# Designing a VH/VL interface against a RelE/StbE-family mRNA interferase toxin

The target is a type II toxin-antitoxin system mRNA interferase toxin of the RelE/StbE family, from Candidatus Uhrbacteria. The site on it poses a mixed chemical problem. Greasy side chains lie close to several arginines and lysines, with acidic and amide side chains among them. A binder must cover the apolar parts, answer the positive charge and avoid leaving polar groups unsatisfied. The binder here is an antibody Fv, a VH paired with a VL. Structures and changes in binding alike were computed by a prediction model; nothing was measured in a laboratory.

Target sequence: MYVIVPSKRFRRQVKQLRKADSKLLDQLNGAIETLRLGKTLPRQNNDHSLMGSMRKFRECHIAPDWLLIYRKDEKVLLLELTATGTHTKLFD

Starting binder sequence: VH: QVQLKESGPGLVAPSQSLSITCTVSGFSLTNSFVHWVRQPPGKGLEWLGMMVADGNEFYNSALKSRLSISKDNSKSQVFLKMNSLQTDDTAMYYCASTVILLDELRVYWGQGTSVTVSS VL: DIVMTQSPSSLAMSVGQKVTMNCKSSQSLHKNYLGKYYLAWYQQKPGQSPKLLIYFASTRDSGVPDRFIGSGSGTDFTLTISSVEAEDLADYFCQQYDKVPYTFGGGTKVEIK

Predicted structure:
């Protein structure tokens, strides 16, 4: 089991998502729980490493244009929740 | 409306296998975790295992060698199989679903199905 | 596995009295990303399926009366019924859902005199 470490950015984004789309929030929370249990996400989440200097981070699709950016530290069993949002909001 | 209903054999002979079906409605198996829990007559609840969203399984460590959980998303069914039954496996068997939300938990229980292991 | 130990195993109370029952885990439970412990309390009335009362140690499920109060942290958790009613006749179980297997406590039977 992993210990969850949310960023300040992630906490704010979840608050906004809760107000805007409760179904998408449920999907996000389901993915986070799967990761906390130490399991890989299903293929439809398209979970993969980011490129370049960000390659220690992973990206998965909670919905077609809604992402979760996270990092696992397997040595100390930490699950760092970095950000969640649309591709535009996260990378522009 | 969320519903779960267990369907099982009722009576099983010792050393035989148990198969129970949990039929769910009112929610998607892809967004919820389905658990199996049993309760011997007059006794407490024992967690048997779960299937998480999208097909990963976890089992009670003491019973793991005898248990198998599977699902059929198209039929909205989750299955429990338990091998090598003995009389102390006599219990009410429940399926239950959970959805973990930001600051809440939703849990729905089936009505249970009674299984008696007797010769 | 995390062993959950409940006490007392049974008690009998008159309507209006305060009921306190305890649940102890064999190791400290973790918290979710909102700082809430992965611990639930269930009520099971005679002949019925369990019903969720409290989740994340202290949050009441929808429709659960204010008299049901969950508290505690780490390894020590408490369910209190501030003024018990006749309808509270039931078995009460705690469950940790921090670490697989998701173990239950042995239960506390509450009887009404």
């Amino acid at each position: 089991m992993y210990v969850i470490v949310p960023s300040k950015r992630f906490r704010r984004q979840v608050k906004q998502l809760r107000k805007a789309d409760s179904k998408l929030l449920d999907q996000l929370n389901g993915a986070i729980e799967t990761l906390r249990l130490g399991k890989t996400l299903p293929r439809q989440n398209n979970d993969h490493s980011l490129m370049g200097s960000m390659r220690k981070f992973r990206e998965c699709h909670i919905a077609p244009d809604w992402l979760l950016i996270y990092r696992k530290d397997e040595k100390v069993l930490l699950l760092e929740l970095t950000a969640t949002g649309t591709h535009t909001k996260l990378f522009d | 409306q969320v519903q779960l209903k267990e369907s099982g054999p009722g009576l099983v002979a010792p050393s035989q296998s148990l198969s129970i079906t949990c039929t769910v409605s009112g929610f998607s198996l892809t967004n919820s975790f389905v658990h199996w829990v049993r309760q011997p007559p007059g006794k407490g609840l024992e967690w048997l295992g779960m299937m998480v969203a999208d097909g990963n399984e976890f089992y009670n460590s003491a019973l793991k060698s005898r248990l198998s959980i599977s699902k059929d998303n198209s039929k909205s069914q989750v299955f429990l199989k338990m091998n090598s039954l003995q009389t102390d496996d006599t219990a009410m068997y429940y399926c239950a679903s959970t959805v973990i939300l930001l600051d809440e938990l939703r849990v729905y229980w089936g009505q249970g199905t009674s299984v008696t292991v007797s010769s | 596995d995390i062993v959950m130990t409940q006490s007392p195993s049974s008690l009998a109370m008159s309507v209006g009295q305060k009921v306190t029952m305890n649940c102890k885990s064999s190791q400290s439970l973790h918290k979710n990303y909102l700082g809430k412990y992965y611990l639930a309390w269930y009520q099971q009335k005679p002949g019925q399926s369990p019903k969720l009362l409290i989740y994340f140690a202290s949050t009441r499920d929808s429709g659960v009366p204010d008299r049901f109060i969950g508290s505690g942290s780490g390894t020590d958790f408490t369910l209190t019924i501030s003024s018990v009613e006749a309808e509270d006749l039931a078995d009460y179980f705690c469950q940790q859902y921090d670490k697989v297997p998701y173990t239950f406590g042995g239960g506390t039977k509450v009887e009404i005199k």

Residues are numbered sequentially along each chain. On the target, Ile4, Pro6, Phe10 and Leu37 supply apolar surface, Arg11, Arg18, Arg36 and Lys39 supply positive charge, and Asp26, Asn29 and Glu33 form a polar to acidic stretch. Each step below was compared with the baseline, meaning the best design so far.

## 1. Asn31Ser and Val99Asn in VH

Two changes were made together. Asn31, in CDR-H1, made only slight contact with target Gln27. Val99, in CDR-H3, had no steady contact with the target.

As a result of Asn31Ser and Val99Asn, predicted affinity toward the target was gained, and the pair became the new baseline. Ser31 now packed against target Asp26 and Gln27, while Asn99 lightly touched Asp26 and Asn29. VH Leu101 also gained packing on target Leu25. Small polar side chains probably suit this polar stretch better, though the two changes were not separated.

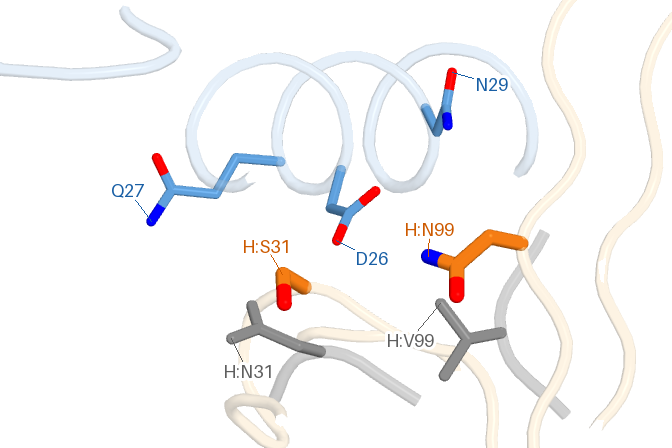
Close-up of VH Asn31Ser and Val99Asn with target residues Asp26, Gln27 and Asn29; the old side chains are gray, the new ones orange and the target's residues blue. Dashes in these pictures mark polar contacts in a single prediction; the description keeps to bonds found in a majority of the models.

## 2. Tyr102Met in VL

Tyr102 sits in CDR-L3, where it hydrogen-bonded to target Glu33. The change replaced it with methionine, which is apolar and flexible.

Binding to the target under Tyr102Met was predicted to be preserved, at about the same level, and the baseline stayed as it was. Met102 packed on target Leu37 instead. An apolar contact probably compensated for the lost hydrogen bond.

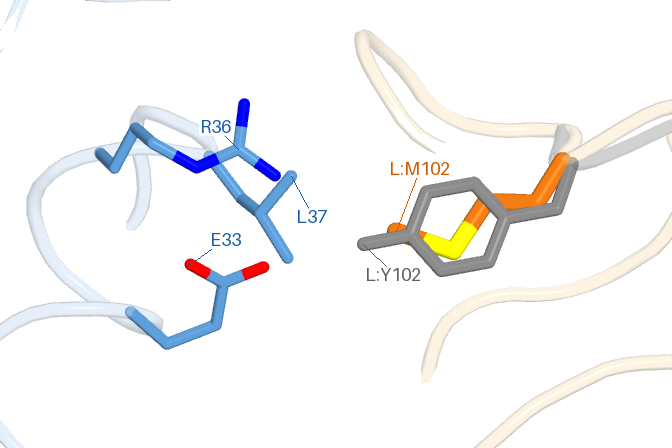
Close-up of VL Tyr102Met with target residues Glu33, Arg36 and Leu37.

## 3. Tyr38Phe in VL

Tyr38, in CDR-L1, packed against target Arg36. The change to phenylalanine kept the aromatic ring and removed only the hydroxyl.

For the Tyr38Phe variant, the interface with the target was predicted to bind worse, so the baseline was retained. Phe38 still packed on Arg36, and the contacts alone do not explain the loss. Since the hydroxyl is all that was removed, its polarity probably matters here.

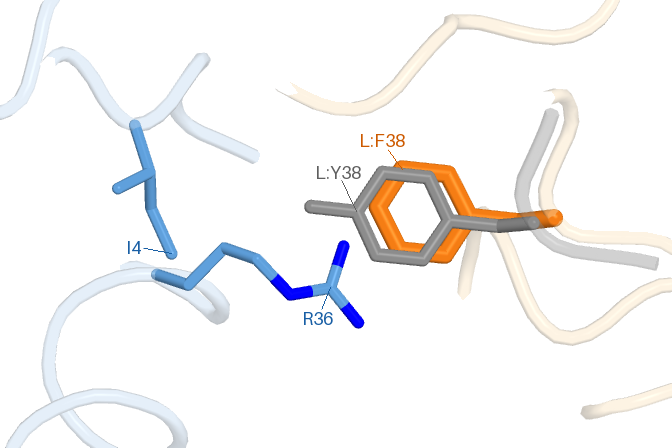
Close-up of VL Tyr38Phe with target residues Ile4 and Arg36.

## 4. Ile100Met in VH

Ile100, in CDR-H3, packed on target Glu33. The change exchanged a compact, branched side chain for a longer, more flexible one.

Relative to the baseline, Ile100Met was predicted to make the binder a poorer one for the target, and it was not kept. The packing on Glu33 disappeared, and the backbone of Met100 hydrogen-bonded to Asn29 instead. Elsewhere in VH, Leu102 lost its packing on target Phe10 and Arg106 lost a salt bridge with target Asp26. The likely reason is that methionine's different shape fits the loop less well.

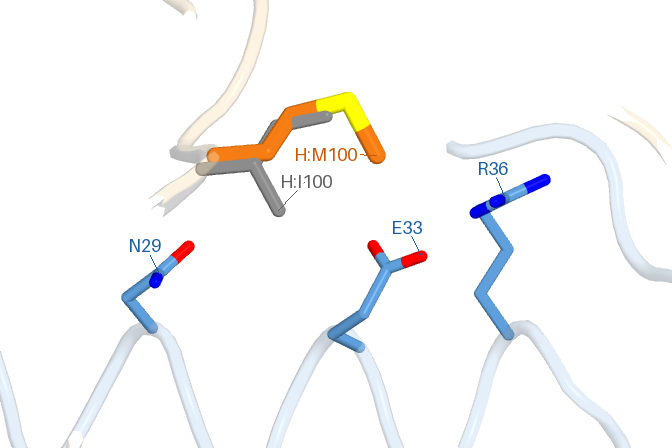
Close-up of VH Ile100Met with target residues Asn29, Glu33 and Arg36.

## 5. Asn99Gln in VH and Tyr38Arg in VL

Two changes were made together. VH Asn99, in CDR-H3, lightly touched target Asp26 and Asn29. VL Tyr38, in CDR-L1, packed on target Arg36.

The thing to know about Asn99Gln with Tyr38Arg is that the pair was predicted to weaken the interaction with the target; the baseline did not change. Gln99 formed a hydrogen bond to Asp26. Arg38 still packed on Arg36, but brought a second positive charge close to it. Repulsion between like charges is a plausible cause, although the pair does not show which change did the harm.

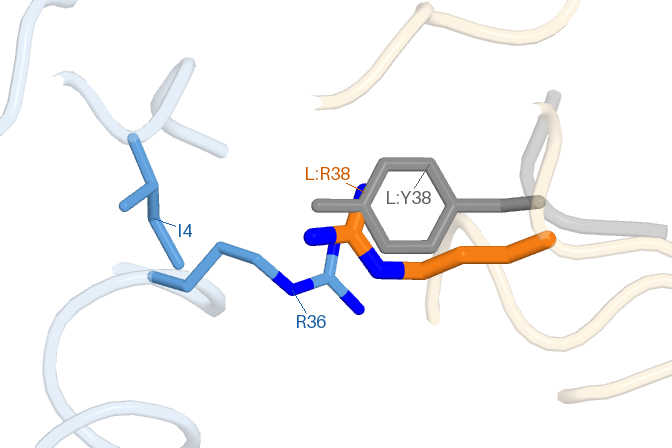
Close-up of VL Tyr38Arg with target residues Ile4 and Arg36.

## 6. Tyr38Trp in VL

The same CDR-L1 tyrosine, packed on target Arg36, was changed to tryptophan, which is aromatic but larger.

As a result of Tyr38Trp, much of the predicted affinity toward the target was lost, and the baseline stood. Trp38 still packed on Arg36. In VH, Asp103 gained a salt bridge with target Arg18, while Glu104 lost its own to the same arginine and Asn56 lost its packing on target Lys39. The extra bulk may have shifted the binder, since the changes in contact appeared mainly in the other chain.

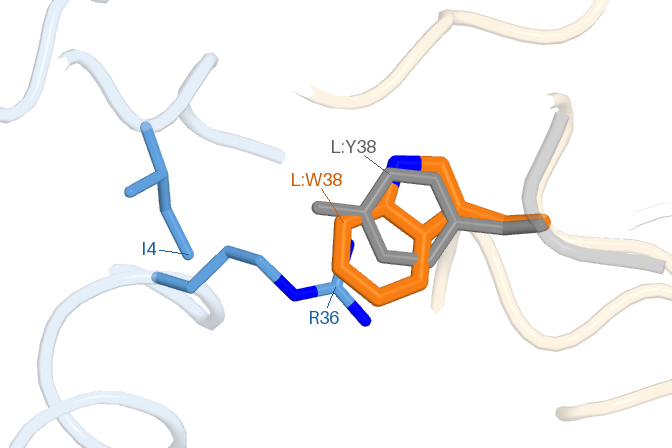
Close-up of VL Tyr38Trp with target residues Ile4 and Arg36.

## 7. Leu102Arg in VH and Tyr33Trp in VL

Two changes were made together. VH Leu102, in CDR-H3, packed on target Pro6 and Phe10. VL Tyr33, in CDR-L1, packed on target Pro6 and Arg11.

Binding to the target under Leu102Arg and Tyr33Trp was predicted to be severely impaired, and neither change was kept. The model gave no trustworthy placement for this variant, so its new contacts cannot be described. A charged arginine is probably a poor substitute for leucine beside Pro6 and Phe10, but the part played by Trp33 remains unknown.

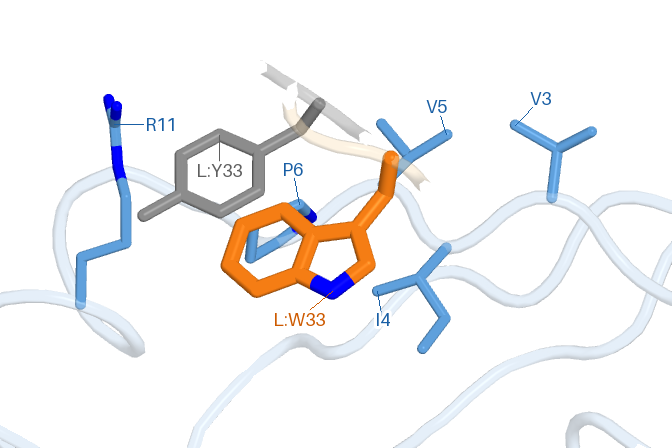
Close-up of VL Tyr33Trp, the variant laid onto the earlier design's pose, with target residues Val3, Ile4, Val5, Pro6 and Arg11.

## 8. Ser32Tyr in VH

Ser32, in CDR-H1, made no steady contact with the target. The change put a large aromatic side chain with a hydroxyl in its place.

For the Ser32Tyr variant, the interface with the target was predicted to bind better, and this became the new baseline. Tyr32 packed on target Asp26. The side chain of VH Asn99 now hydrogen-bonded to the backbone of Asp26, and Asn99 also hydrogen-bonded to Asn29. VH Phe33 exchanged packing on Gly30 for packing on Leu37, and VH Asp54 lost a hydrogen bond to Gln44. The larger side chain probably helped by covering surface that serine could not reach.

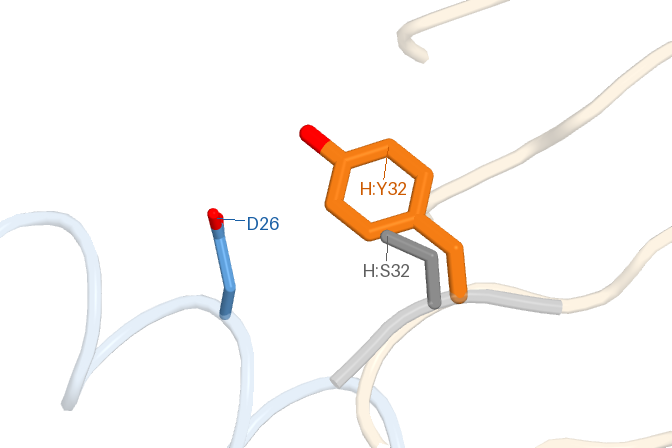
Close-up of VH Ser32Tyr with target residue Asp26.

## 9. Asp98Val in VL

Asp98, in CDR-L3, hydrogen-bonded to target Arg36 through its backbone. The change removed the negative charge of its side chain.

Relative to the baseline, Asp98Val was predicted to make the binder a poorer one for the target, and the baseline remained in place. Val98 kept the backbone hydrogen bond, as a side-chain change can allow. In VH, however, Phe33 lost its packing on Leu37 and Leu102 lost its packing on Pro6. Losing a negative charge beside a positive arginine is the likeliest cause.

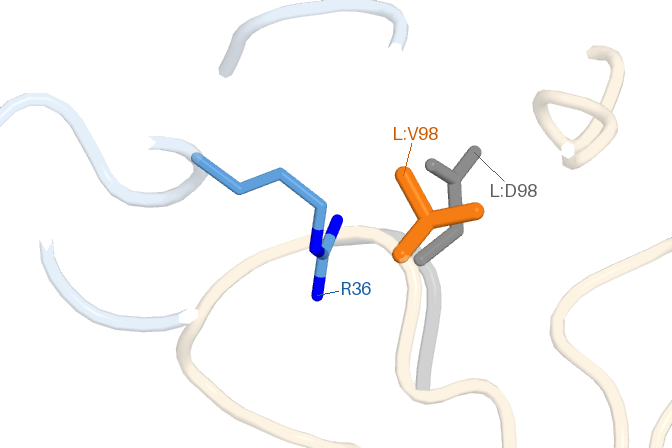
Close-up of VL Asp98Val with target residue Arg36.

## 10. Tyr32Val in VH and Tyr33Gln in VL

Two tyrosines were changed together. VH Tyr32, in CDR-H1, packed on target Asp26. VL Tyr33, in CDR-L1, packed on target Pro6 and Arg11.

The thing to know about Tyr32Val with Tyr33Gln is that the pair was predicted to weaken the interaction with the target greatly; neither was carried forward. The model could not place this variant reliably, so no new contacts can be given. Both changes removed an aromatic ring from the interface, which probably cost packing, but the blame cannot be divided.

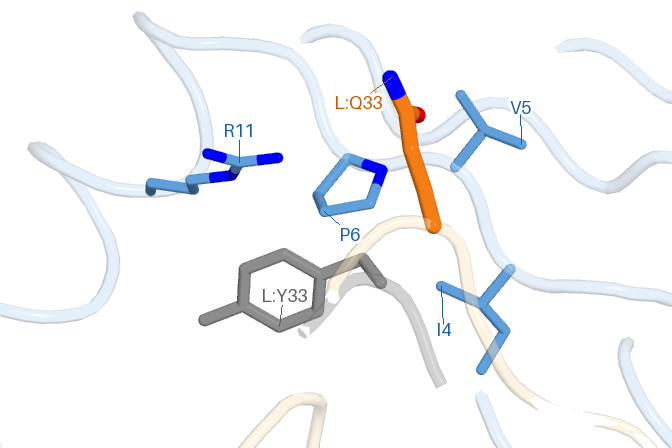
Close-up of VL Tyr33Gln with target residues Ile4, Val5, Pro6 and Arg11.

## 11. Tyr32Leu in VH

Tyr32, in CDR-H1, packed on target Asp26. The change kept an apolar side chain of moderate size but removed the aromatic ring and hydroxyl.

As a result of Tyr32Leu, predicted affinity toward the target was lost, and the baseline kept its tyrosine. Leu32 made no steady contact. Nearby in VH, Phe27 gained packing on Asp26, Phe33 moved from Leu37 to Gly30, and Asn56 gained a hydrogen bond to the backbone of Thr40. Asn99 lost its hydrogen bond to the backbone of Asp26, and Arg106 its salt bridge with Asp26. Leucine is probably a poor partner for an acidic residue.

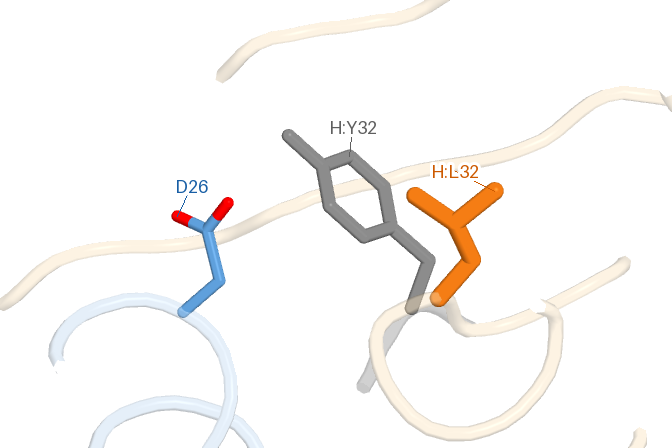
Close-up of VH Tyr32Leu with target residue Asp26.

## 12. Asn56Ser in VH and Tyr38Gln in VL

Two changes were made together. VH Asn56, in CDR-H2, lightly touched target Lys39 and Thr40. VL Tyr38, in CDR-L1, packed on target Arg36.

Binding to the target under Asn56Ser and Tyr38Gln was predicted to be severely impaired, so the baseline was unchanged. Ser56 packed on Lys39, and VH Tyr32 gained a hydrogen bond to Asp26. Gln38, by contrast, made only passing contact with Arg36. VL also lost the backbone hydrogen bond from Tyr97 to Arg36 and the packing of Lys99 on Met1. The missing aromatic ring at VL position 38 is the likelier cause, though the pair was not separated.

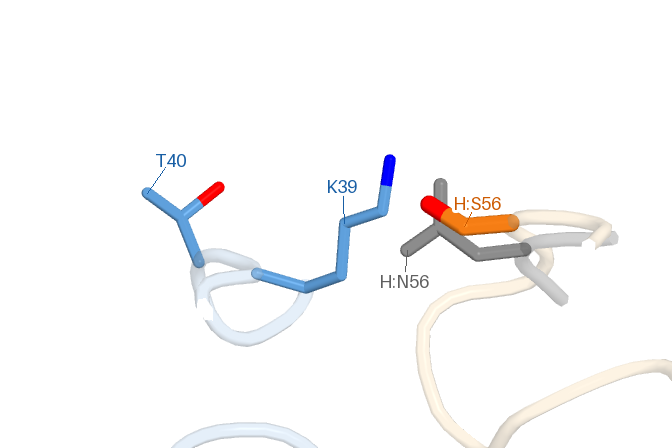
Close-up of VH Asn56Ser with target residues Lys39 and Thr40.

## 13. Glu104Trp in VH and Tyr97Lys in VL

Two changes were made together. VH Glu104, in CDR-H3, formed a salt bridge with target Arg18. VL Tyr97, in CDR-L3, hydrogen-bonded to target Arg36 through its backbone.

For the Glu104Trp and Tyr97Lys variant, the interface with the target was predicted to bind far worse, and the baseline was kept. No dependable placement emerged, leaving the new contacts unknown. Together the changes removed a negative charge and added a positive one near an arginine-rich surface, which is probably unfavorable; their separate effects cannot be told apart.

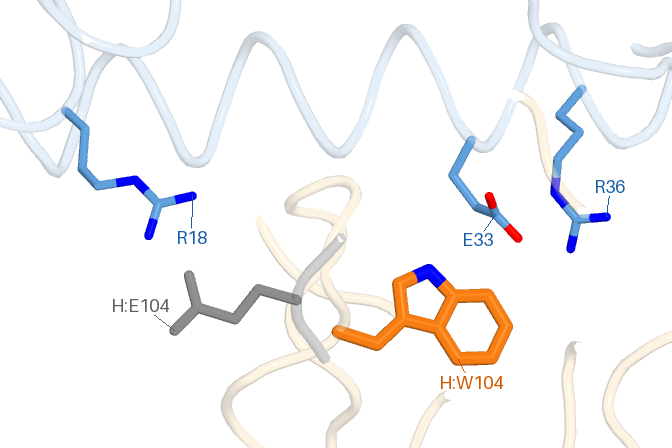
Close-up of VH Glu104Trp, the variant laid onto the earlier design's pose, with target residues Arg18, Glu33 and Arg36.

## 14. Leu101Gly in VH

Leu101, in CDR-H3, packed on target Asn29. The change removed the whole side chain.

Relative to the baseline, Leu101Gly was predicted to make the binder a far better one for the target, and it became the new baseline. Gly101 only grazed Asn29, and VH Arg106 lost its salt bridge with Asp26. The listed contacts therefore do not explain the gain. One possibility is that removing a bulky apolar side chain from beside a polar residue relieved a poor fit.

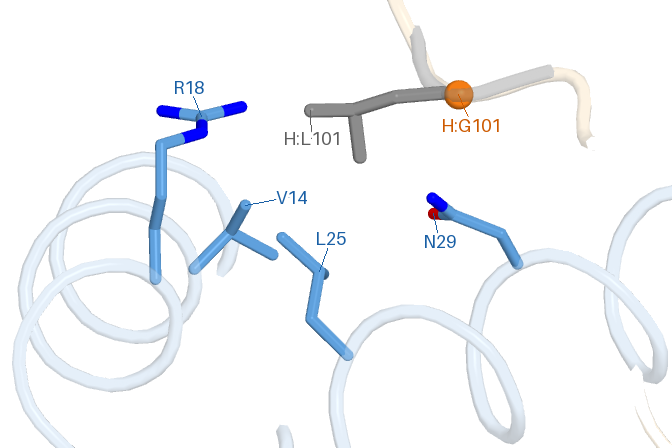
Close-up of VH Leu101Gly with target residues Val14, Arg18, Leu25 and Asn29.

## 15. Tyr32His in VH

Tyr32, in CDR-H1, packed on target Asp26. The change replaced it with histidine, a smaller aromatic side chain.

The thing to know about Tyr32His is that it was predicted to leave the interaction with the target alone, at about the same level; the baseline kept Tyr32. His32 also packed on Asp26, and VH Thr30 gained a hydrogen bond to Gln27. An aromatic ring of either kind probably serves here.

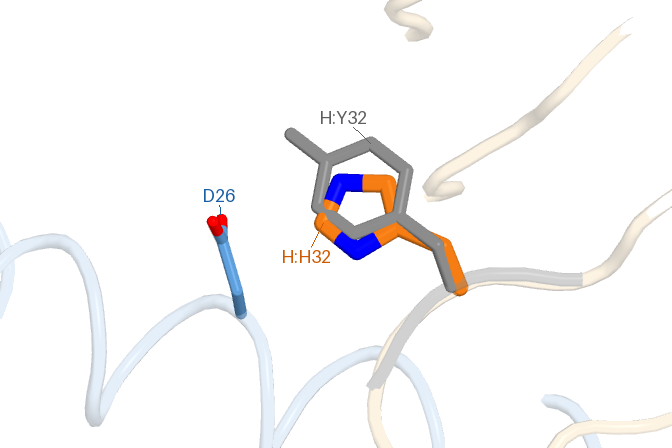
Close-up of VH Tyr32His with target residue Asp26.

## The final design

The best design overall was the baseline set by Leu101Gly. It carries four changes from the start, all in VH: Asn31Ser, Ser32Tyr, Val99Asn and Leu101Gly. It was predicted to bind far better than the starting design, with a confidently modelled interface.

Final binder sequence: VH: QVQLKESGPGLVAPSQSLSITCTVSGFSLTSYFVHWVRQPPGKGLEWLGMMVADGNEFYNSALKSRLSISKDNSKSQVFLKMNSLQTDDTAMYYCASTNIGLDELRVYWGQGTSVTVSS VL: DIVMTQSPSSLAMSVGQKVTMNCKSSQSLHKNYLGKYYLAWYQQKPGQSPKLLIYFASTRDSGVPDRFIGSGSGTDFTLTISSVEAEDLADYFCQQYDKVPYTFGGGTKVEIK

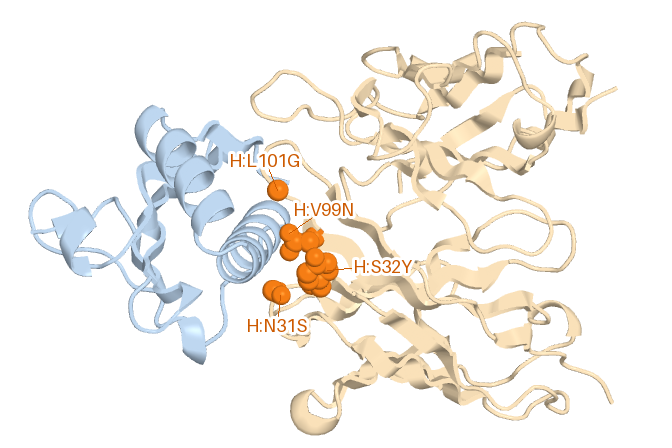
The whole final complex, with the target pale blue, the binder pale orange and the side chains that differ from the start shown as orange spheres.

## What this target wants from a binder

Around target Asp26 and Asn29, the predictions favor an aromatic side chain at VH position 32: tyrosine and histidine were about equal, and leucine was worse. Beside it, Ser31 and Asn99 arrived together in a favorable pair, so their separate merits are unknown. In CDR-H3, isoleucine was preferred to methionine at position 100, and glycine was strongly preferred to leucine at position 101.

Around target Arg36, the predictions favor tyrosine at VL position 38. Phenylalanine and tryptophan were each worse alone, and arginine and glutamine appeared only in unfavorable pairs. Aspartate suits VL position 98, where valine was worse. VL position 102 looks more tolerant, since tyrosine and methionine were about equal.

Other positions carry modelled contacts but were tested only in pairs. VH Leu102 and VL Tyr33 cover the apolar surface near Pro6, and VH Glu104 pairs with Arg18. Keeping them is prudent rather than proven.

What to avoid, on these predictions, is extra bulk at VL position 38 and the loss of negative charge near Arg36. Added positive charge near that arginine is also suspect, though it was tried only alongside other changes. Contact lists deserve caution as well: the salt bridge from VH Arg106 to Asp26 disappeared in poorer designs and in the best one.